Substitutions in a minibinder against a GntR family transcriptional regulator

Target, a GntR family transcriptional regulator (possibly a single domain): MPPAFFSVNPHGGGPLYQQLADQIKRAVAMGALAPGERLPTVKGLAHELKLNPNTVARVYRDLERDGVIATTPGRGSFVRENGAVGEARRMATNVTEIALDNAVREARSLGVTREELDAIARAAVARWYPEEER

Starting binder: SEEKEKEEKKEYYKMLDDLAEKLKKEGKTEEEIKEDKGTLYYSSDLDMAVAFDENDNELSFEDFKKFYKKIMSQ

The predicted pose of the binder on its target:
């Protein structure tokens, strides 16, 4: 049984389903919920957090779509073997977006034109992400 | 078999969406329906439905099909 790390704040912190989803993703990414581990039942977690069961069901459905968990109706929801990889991918994307935004802002402040920046970005991508011909 | 299980799960979720759409068209905002060994919860705010067995797990596909037929026949 996973520890009771989950809590939601109805008065802030964004939509409740987003708060819960983020907490579960972090728990999986950090290993607090291990691969193969069974999540609380949707109804049980909803009762504990005083949420509509549909809110928790929505979270589990989204987590399954994102590859974090797998649900077998009638048996429950379990952390996928590669669940933490999915969360690590999201973190990597976010870090990349921030770095690129900072680089673009700096380039603009240094007078790099849009055309120059596009060329620089495409060259950088090509150096590290060569395409294969079909 | 794995492809069959993925297709069954897609059908399962589509049937839940059909139930939610039916309840939405009936003007429901929130609904709890108990039948046999299952309980359905619907919320218009989330535009979805979910059904649980007596152990608070989502109904198995076989039990859900029976539940679905009863609800859609009303």
């Amino acid at each position: 049984m996973p520890p009771a790390f989950f809590s939601v704040n109805p008065h802030g912190g964004g939509p409740l389903y987003q708060q819960l989803a983020d907490q579960i993703k972090r728990a999986v990414a950090m290993g607090a919920l291990a691969p193969g581990e069974r999540l609380p039942t949707v109804k049980g977690l909803a009762h504990e957090l005083k949420l509509n069961p549909n809110t928790v069901a929505r979270v589990y459905r989204d987590l399954e779509r994102d590859g974090v968990i797998a649900t077998t109706p009638g048996r429950g929801s379990f952390v996928r073997e590669n669940g933490a990889v999915g969360e690590a991918r999201r973190m990597a994307t976010n870090v990349t977006e921030i770095a690129l935004d900072n680089a673009v802002r700096e380039a603009r402040s240094l007078g790099v034109t849009r055309e120059e920046l596009d060329a620089i970005a495409r060259a950088a991508v090509a150096r590290w992400y060569p395409e294969e011909e079909r | 078999s794995e492809e069959k299980e993925k297709e069954e799960k897609k059908e399962y979720y589509k049937m839940l969406d059909d139930l939610a759409e039916k309840l939405k068209k009936e003007g429901k905002t929130e609904e709890e329906i108990k039948e046999d060994k299952g309980t359905l919860y619907y919320s218009s705010d989330l535009d979805m439905a979910v059904a649980f067995d007596e152990n608070d797990n989502e109904l198995s596909f076989e039990d859900f099909k029976k539940f679905y037929k009863k609800i859609m026949s009303q």

All structures and binding outcomes below were computed, and none was tested experimentally.

1. The starting binder, the first reference for comparison, received Y13→W/D53→N/N57→Q. Y13 had contacted target R61 and hydrogen-bonded to target E64, D53 had grazed target G74, and N57 had contacted that glycine and hydrogen-bonded to target R38. In this variant, predicted recognition of the target was poorer than in the reference. No reliable binding mode emerged, possibly because the larger side chains at 13 and 57 disturbed both hydrogen bonds.

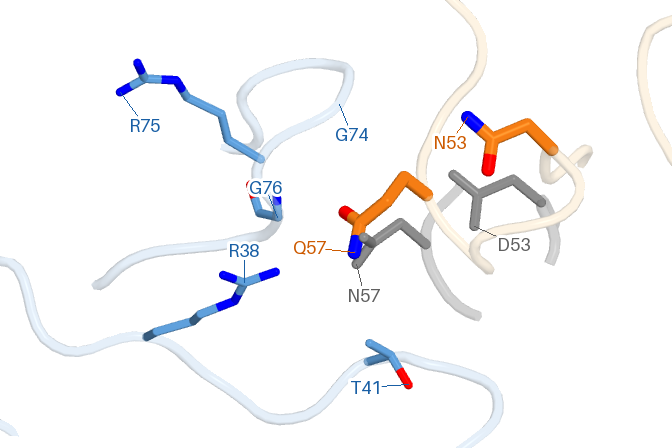
Binder N57→Q and D53→N near target R38, T41, G74 and R75, with old side chains gray, new ones orange and target residues blue. Only one of the repeated predictions is pictured each time, with dashes for its possible hydrogen bonds; the text follows the consensus of the predictions, so the two can differ.

2. A49→V/E58→V changed a strand residue that brushed target N54 and a loop residue whose backbone hydrogen-bonded to that of target G74. The predicted affinity conferred by the pair trailed that of the reference. The binder's placement was uncertain. Valine can make the same backbone bond, but its branching may have disfavored the loop's shape.

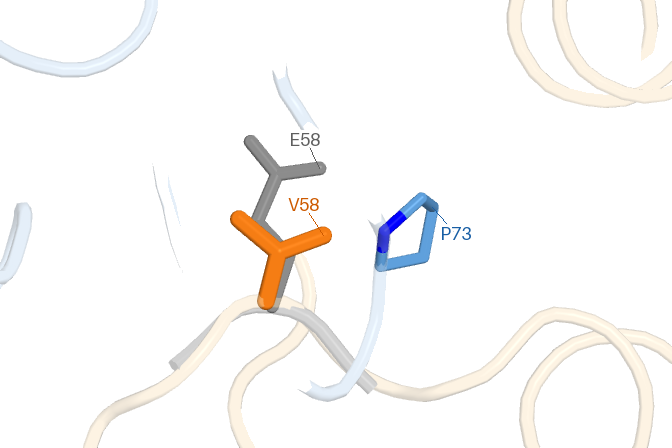
Binder E58→V beside target P73.

3. In Y12→L/M48→Y, the original tyrosine had rested on target P73, and the methionine had contacted target N54, A57 and R58, with a backbone hydrogen bond to N54. As a result of these substitutions, predicted affinity decreased. No dependable complex was obtained. A rigid ring at 48 may have crowded the target helix, or leucine may have covered the proline less well.

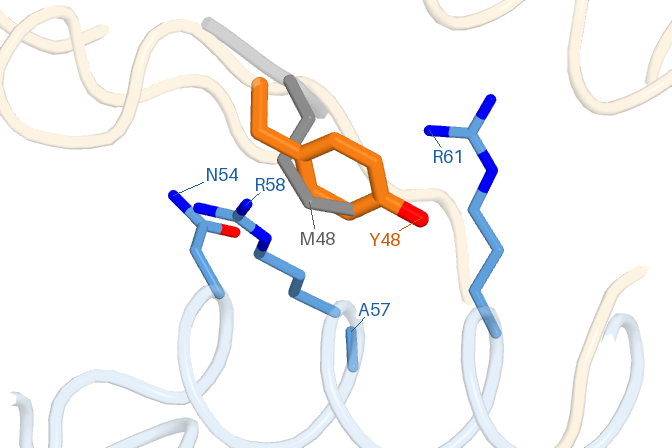
Binder M48→Y with target N54, A57, R58 and R61.

4. K9→L/L46→H/M48→N replaced a lysine that formed a salt bridge with target E64 and bonded to the target T71 backbone, a leucine against target N54 and T55, and the methionine spanning target N54, A57 and R58. Predicted recognition improved over the reference, and this design took its place. L9 lay against target E64 and P73, while H46 added contact with target N52 and a hydrogen bond to target T55. N48 kept its backbone bond and also bonded to both the side chain and backbone of target N54. Elsewhere, binder L59 gained a backbone bond to target G74, and binder Y13 lost its bond to target E64. Better polar pairing along the target helix probably helped, although no substitution was isolated.

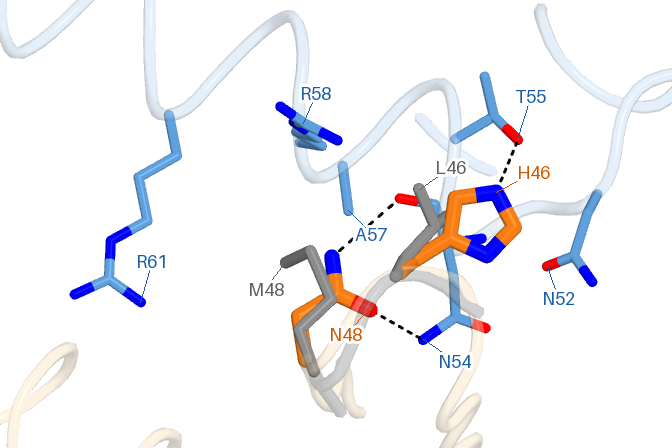
Binder M48→N and L46→H with target N52, N54, T55 and R58.

5. E5→R/L9→N/S43→A altered a glutamate that skimmed target T72, the leucine on target E64 and P73, and a serine against target N54. The modelled affinity fell far short of the reference, and the binder had no well-defined position. Asparagine likely suited the proline poorly, and arginine added positive charge near a basic part of the target.

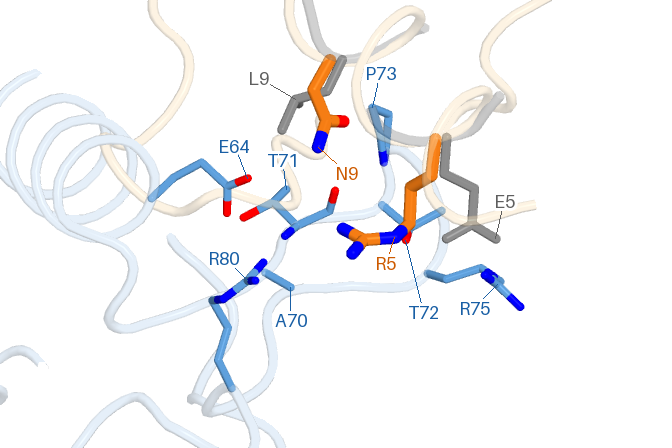
Binder L9→N and E5→R, overlaid on the reference pose, with target E64, T72, P73 and R80.

6. Before E5→L/H46→Q/A49→E, E5 and A49 had only marginal contacts, with target T72 and N54 respectively, whereas H46 lay against target N52, N54 and T55 and bonded to T55. With these substitutions, predicted affinity dropped sharply. No credible complex resulted. Glutamine can hydrogen-bond, but may not have reproduced the fit of the histidine ring.

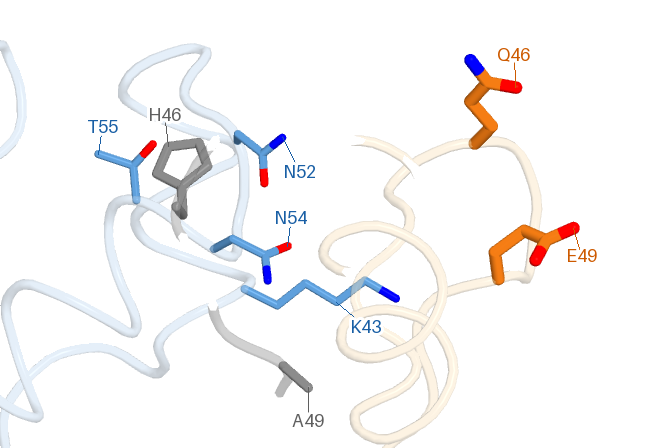
Binder H46→Q and A49→E, overlaid on the reference pose, with target K43, N52, N54 and T55.

7. N57→M changed a loop residue that by now only brushed target R38 and T41. In this variant, predicted recognition was improved, and it became the reference. M57 settled against target T41 and R75, although binder H46 lost contact with target N52 and binder K6 approached the like-charged target R80. The long, flexible, nonpolar side chain probably buried surface that asparagine had scarcely reached.

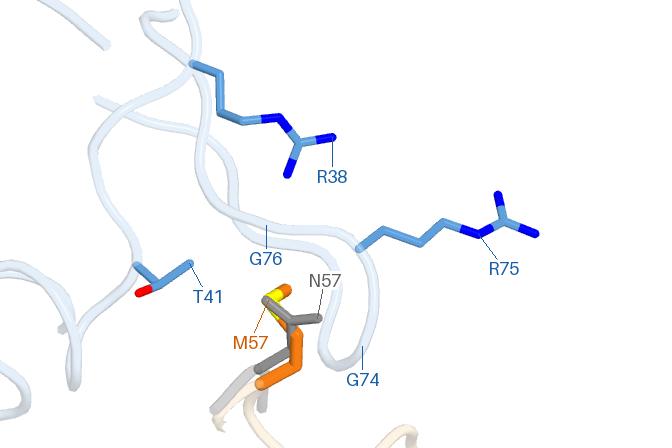
Binder N57→M with target R38, T41, G74 and R75.

8. E30→L/G38→A replaced a glutamate hydrogen-bonded to target N52 and a strand glycine without lasting target contact. The predicted affinity exceeded that of the reference, and both substitutions were carried forward. L30 only grazed target N52, and A38 stayed clear of the target. Binder H46, however, exchanged its contact with target N54 for one with target Y17 and a hydrogen bond to target R58. The benefit may have been indirect, through a repositioned loop or a strand stiffened by the loss of glycine.

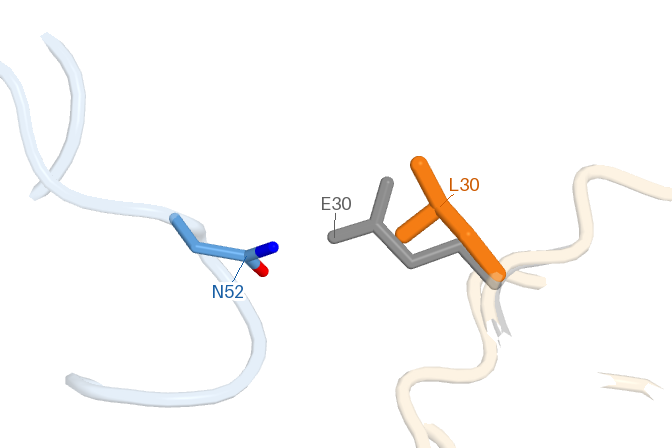
Binder E30→L beside target N52.

9. Y42→Q/E58→Y affected a tyrosine in slight contact with target N54 and the glutamate backbone-bonded to target G74. As a result, predicted affinity decreased greatly, and the binder could not be placed reliably. Neither old side chain had much target contact, so disruption of the binder's own strand or loop was a possible cause.

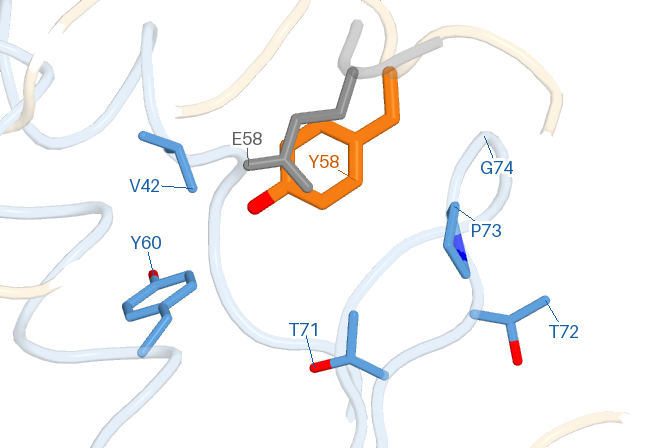
Binder E58→Y, overlaid on the reference pose, with target V42, P73 and G74.

10. In L59→F/F61→V, the leucine had bonded through its backbone to target G74, and the phenylalanine had skimmed target P73. Modelled recognition was poorer than in the reference. F59 kept the bond and V61 contacted target P73, but binder Y41 lost its hydrogen bond to target K43, and binder H46 left target Y17 and R58 for N54. These distant losses apparently outweighed the added packing.

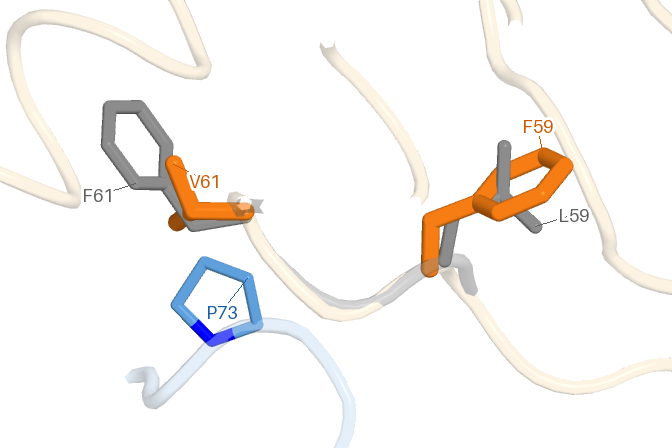
Binder L59→F and F61→V beside target P73.

11. E5→D/V50→H/E58→Y changed a residue with no persistent target contact, a valine against target A57, and the glutamate backbone-bonded to target G74. The expected affinity trailed the reference by a wide margin, with no trustworthy binding mode. Histidine may have been too large and polar to face the alanine, although E58→Y was also present in design 9.

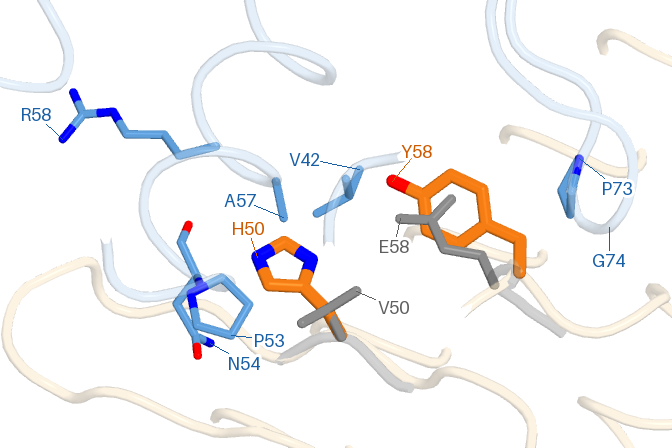
Binder E58→Y and V50→H, overlaid on the reference pose, with target P53, A57, P73 and G74.

12. Y13→R replaced the tyrosine lying against target R61. As a result of this substitution, predicted affinity decreased. R13 formed a salt bridge with target E64 but also sat against the positively charged target R61. Binder M57 lost contact with target T41, and binder L59 lost its bond to target G74. Repulsion between the arginines and a loosened loop probably cost more than the salt bridge supplied.

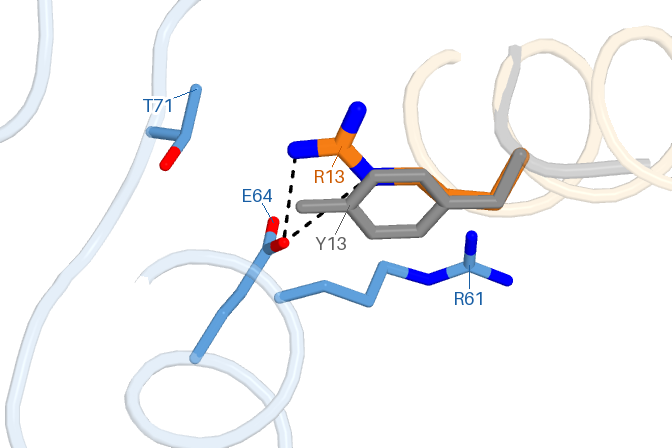
Binder Y13→R with target R61, E64 and T71.

13. L23→M/A49→V changed a helix residue with no sustained target contact and the alanine that grazed target N54. Predicted recognition was about equal to that of the reference, which was retained. Neither new side chain engaged the target further, and the only addition was contact between binder V50 and target P53, apparently too little to matter.

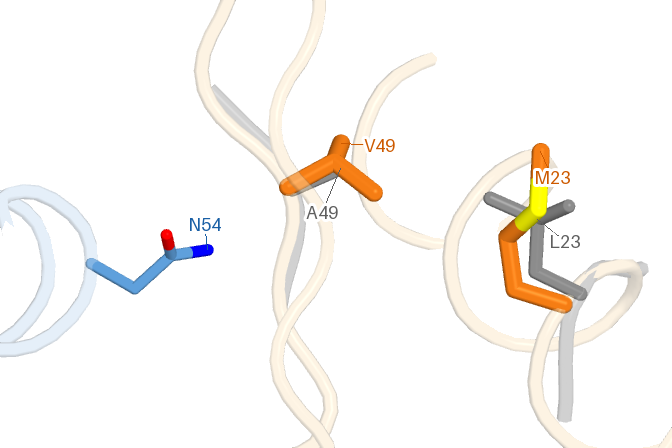
Binder A49→V and L23→M, shown with target N54.

14. Y13→H/Y42→R replaced two tyrosines, one against target R61 and one brushing target N54. The predicted affinity conferred by the pair lay far below that of the reference, and no clear pose emerged. The smaller ring may have covered target R61 less well, while arginine added positive charge against an already basic surface.

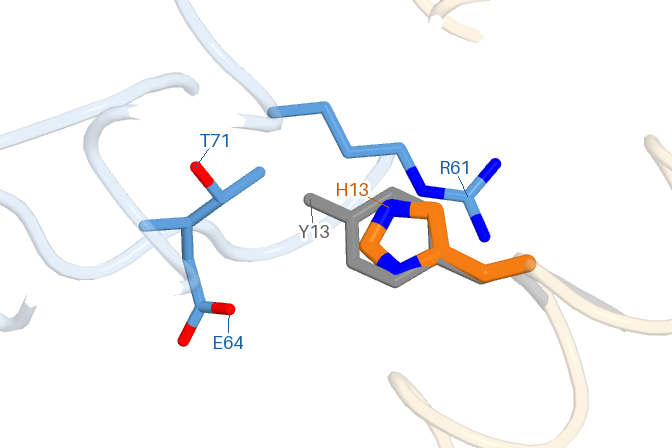
Binder Y13→H, overlaid on the reference pose, with target R61, E64 and T71.

15. Y13→K/H46→D removed the tyrosine on target R61 and the histidine that contacted target Y17, T55 and R58 and bonded to the latter two. Predicted affinity fell steeply as a result, leaving the complex poorly defined. Lysine probably met the same repulsion as arginine had, and aspartate, although opposite in charge to target R58, lacked a ring for packing.

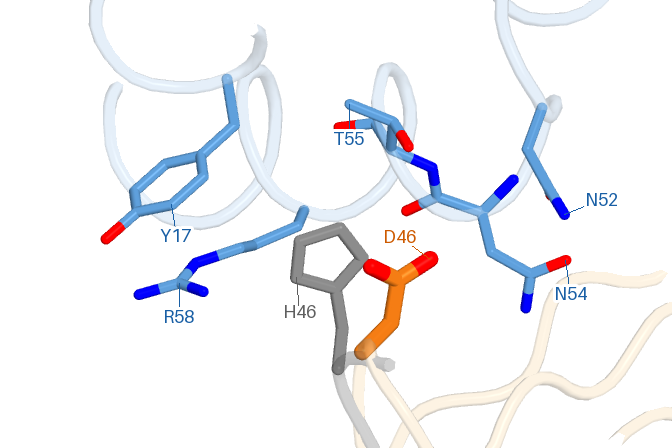
Binder H46→D, overlaid on the reference pose, with target Y17, T55 and R58.

16. In L9→A/Y12→I/L59→E, the first two original residues had covered target P73, L9 had also touched target E64, and L59 had bonded to the target G74 backbone. Predicted recognition was much poorer than in the reference, with no convincing placement. Shrinking both side chains around the proline likely removed useful nonpolar contact.

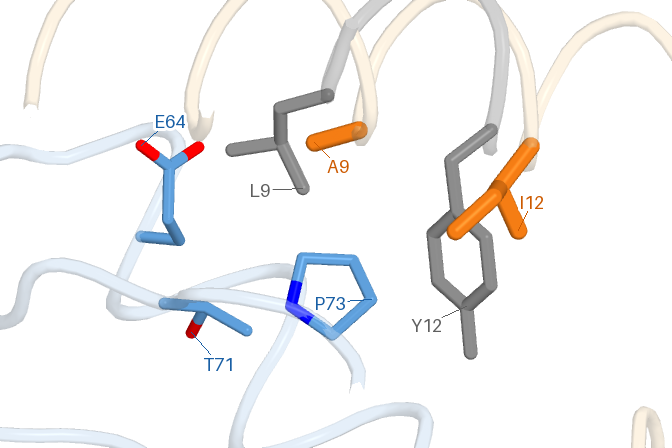
Binder L9→A and Y12→I, overlaid on the reference pose, with target E64, T71 and P73.

17. D17→W/H46→W/F52→R replaced an aspartate salt-bridged to target R61, the histidine against target Y17, T55 and R58, and a phenylalanine on target V42, K43 and P53. The computed affinity was far below that of the reference, and no reliable complex formed. The lost salt bridge, extra bulk at 46, or a positive charge beside target K43 could each have contributed.

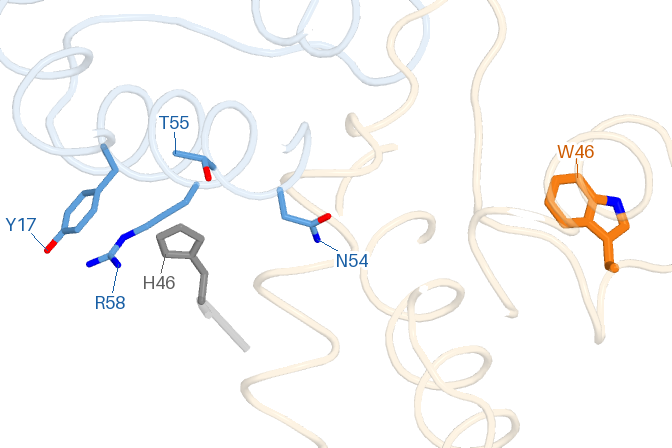
Binder H46→W, overlaid on the reference pose, with target Y17, N54, T55 and R58.

18. A49→V, now alone, enlarged the alanine that skimmed target N54. As a result, predicted affinity decreased. V49 remained marginal, and binder V50 again reached target P53, but binder H46 shifted from target Y17 and R58 to N54. That shift, also seen in design 10, may explain the loss, although the contacts did not reveal why it was absent in design 13.

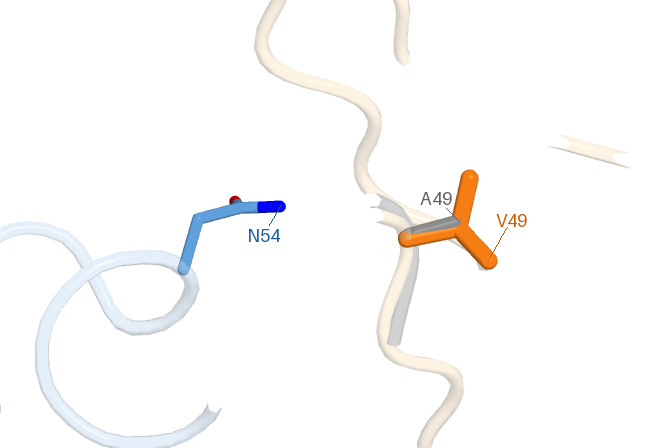
Binder A49→V beside target N54.

19. Y13→R/D17→E/Y41→L changed the two residues engaging target R61, along with a tyrosine that lay against and hydrogen-bonded to target K43 while its backbone bonded to target N54. In this variant, predicted recognition was far poorer than in the reference, and the pose was indeterminate. Y13→R had been unfavorable alone, and the loss of the ring and hydroxyl at 41 probably compounded it.

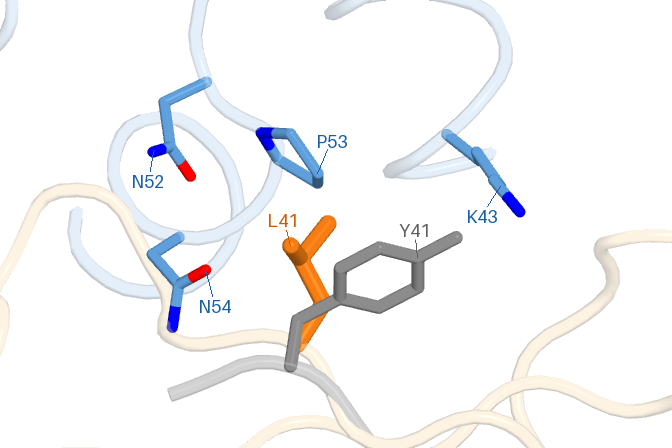
Binder Y41→L, overlaid on the reference pose, with target K43, P53 and N54.

The best design overall was design 8, carrying K9→L/E30→L/G38→A/L46→H/M48→N/N57→M. Its interface was modelled with confidence, and its predicted binding was far better than that of the starting binder.

Final binder: SEEKEKEELKEYYKMLDDLAEKLKKEGKTLEEIKEDKATLYYSSDHDNAVAFDENDMELSFEDFKKFYKKIMSQ

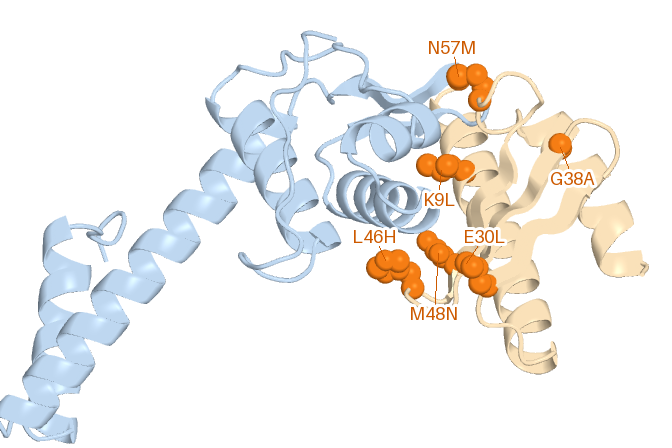
The final complex, with the target pale blue, the binder pale orange and side chains differing from the start as orange spheres.

The predictions favored a polar center flanked by nonpolar and aromatic contacts. Target N54 was met by binder N48, S43 and the Y41 backbone, and target Y17, T55 and R58 by histidine at binder 46. Around these, the favored arrangement placed a compact valine at 50 on target A57, aromatic rings at 41 and 52 on the target V42, K43 and P53 patch, and leucine at 9 and tyrosine at 12 on target P73. Target R61 was paired with binder Y13 and D17, and target K43 with binder D56. In the binder loop, methionine was preferred at 57, against target T41, while the backbones of 58 and 59 held target G74.

The predictions argued against positive charge facing target R61, loss of the aromatic contacts, added bulk at binder 48 or 50, and replacement of binder H46 or E58. Only the benefit of N57→M and the costs of Y13→R and A49→V were seen in isolation, and the last was not evident alongside L23→M. The other preferences were inferred from contacts and combined substitutions.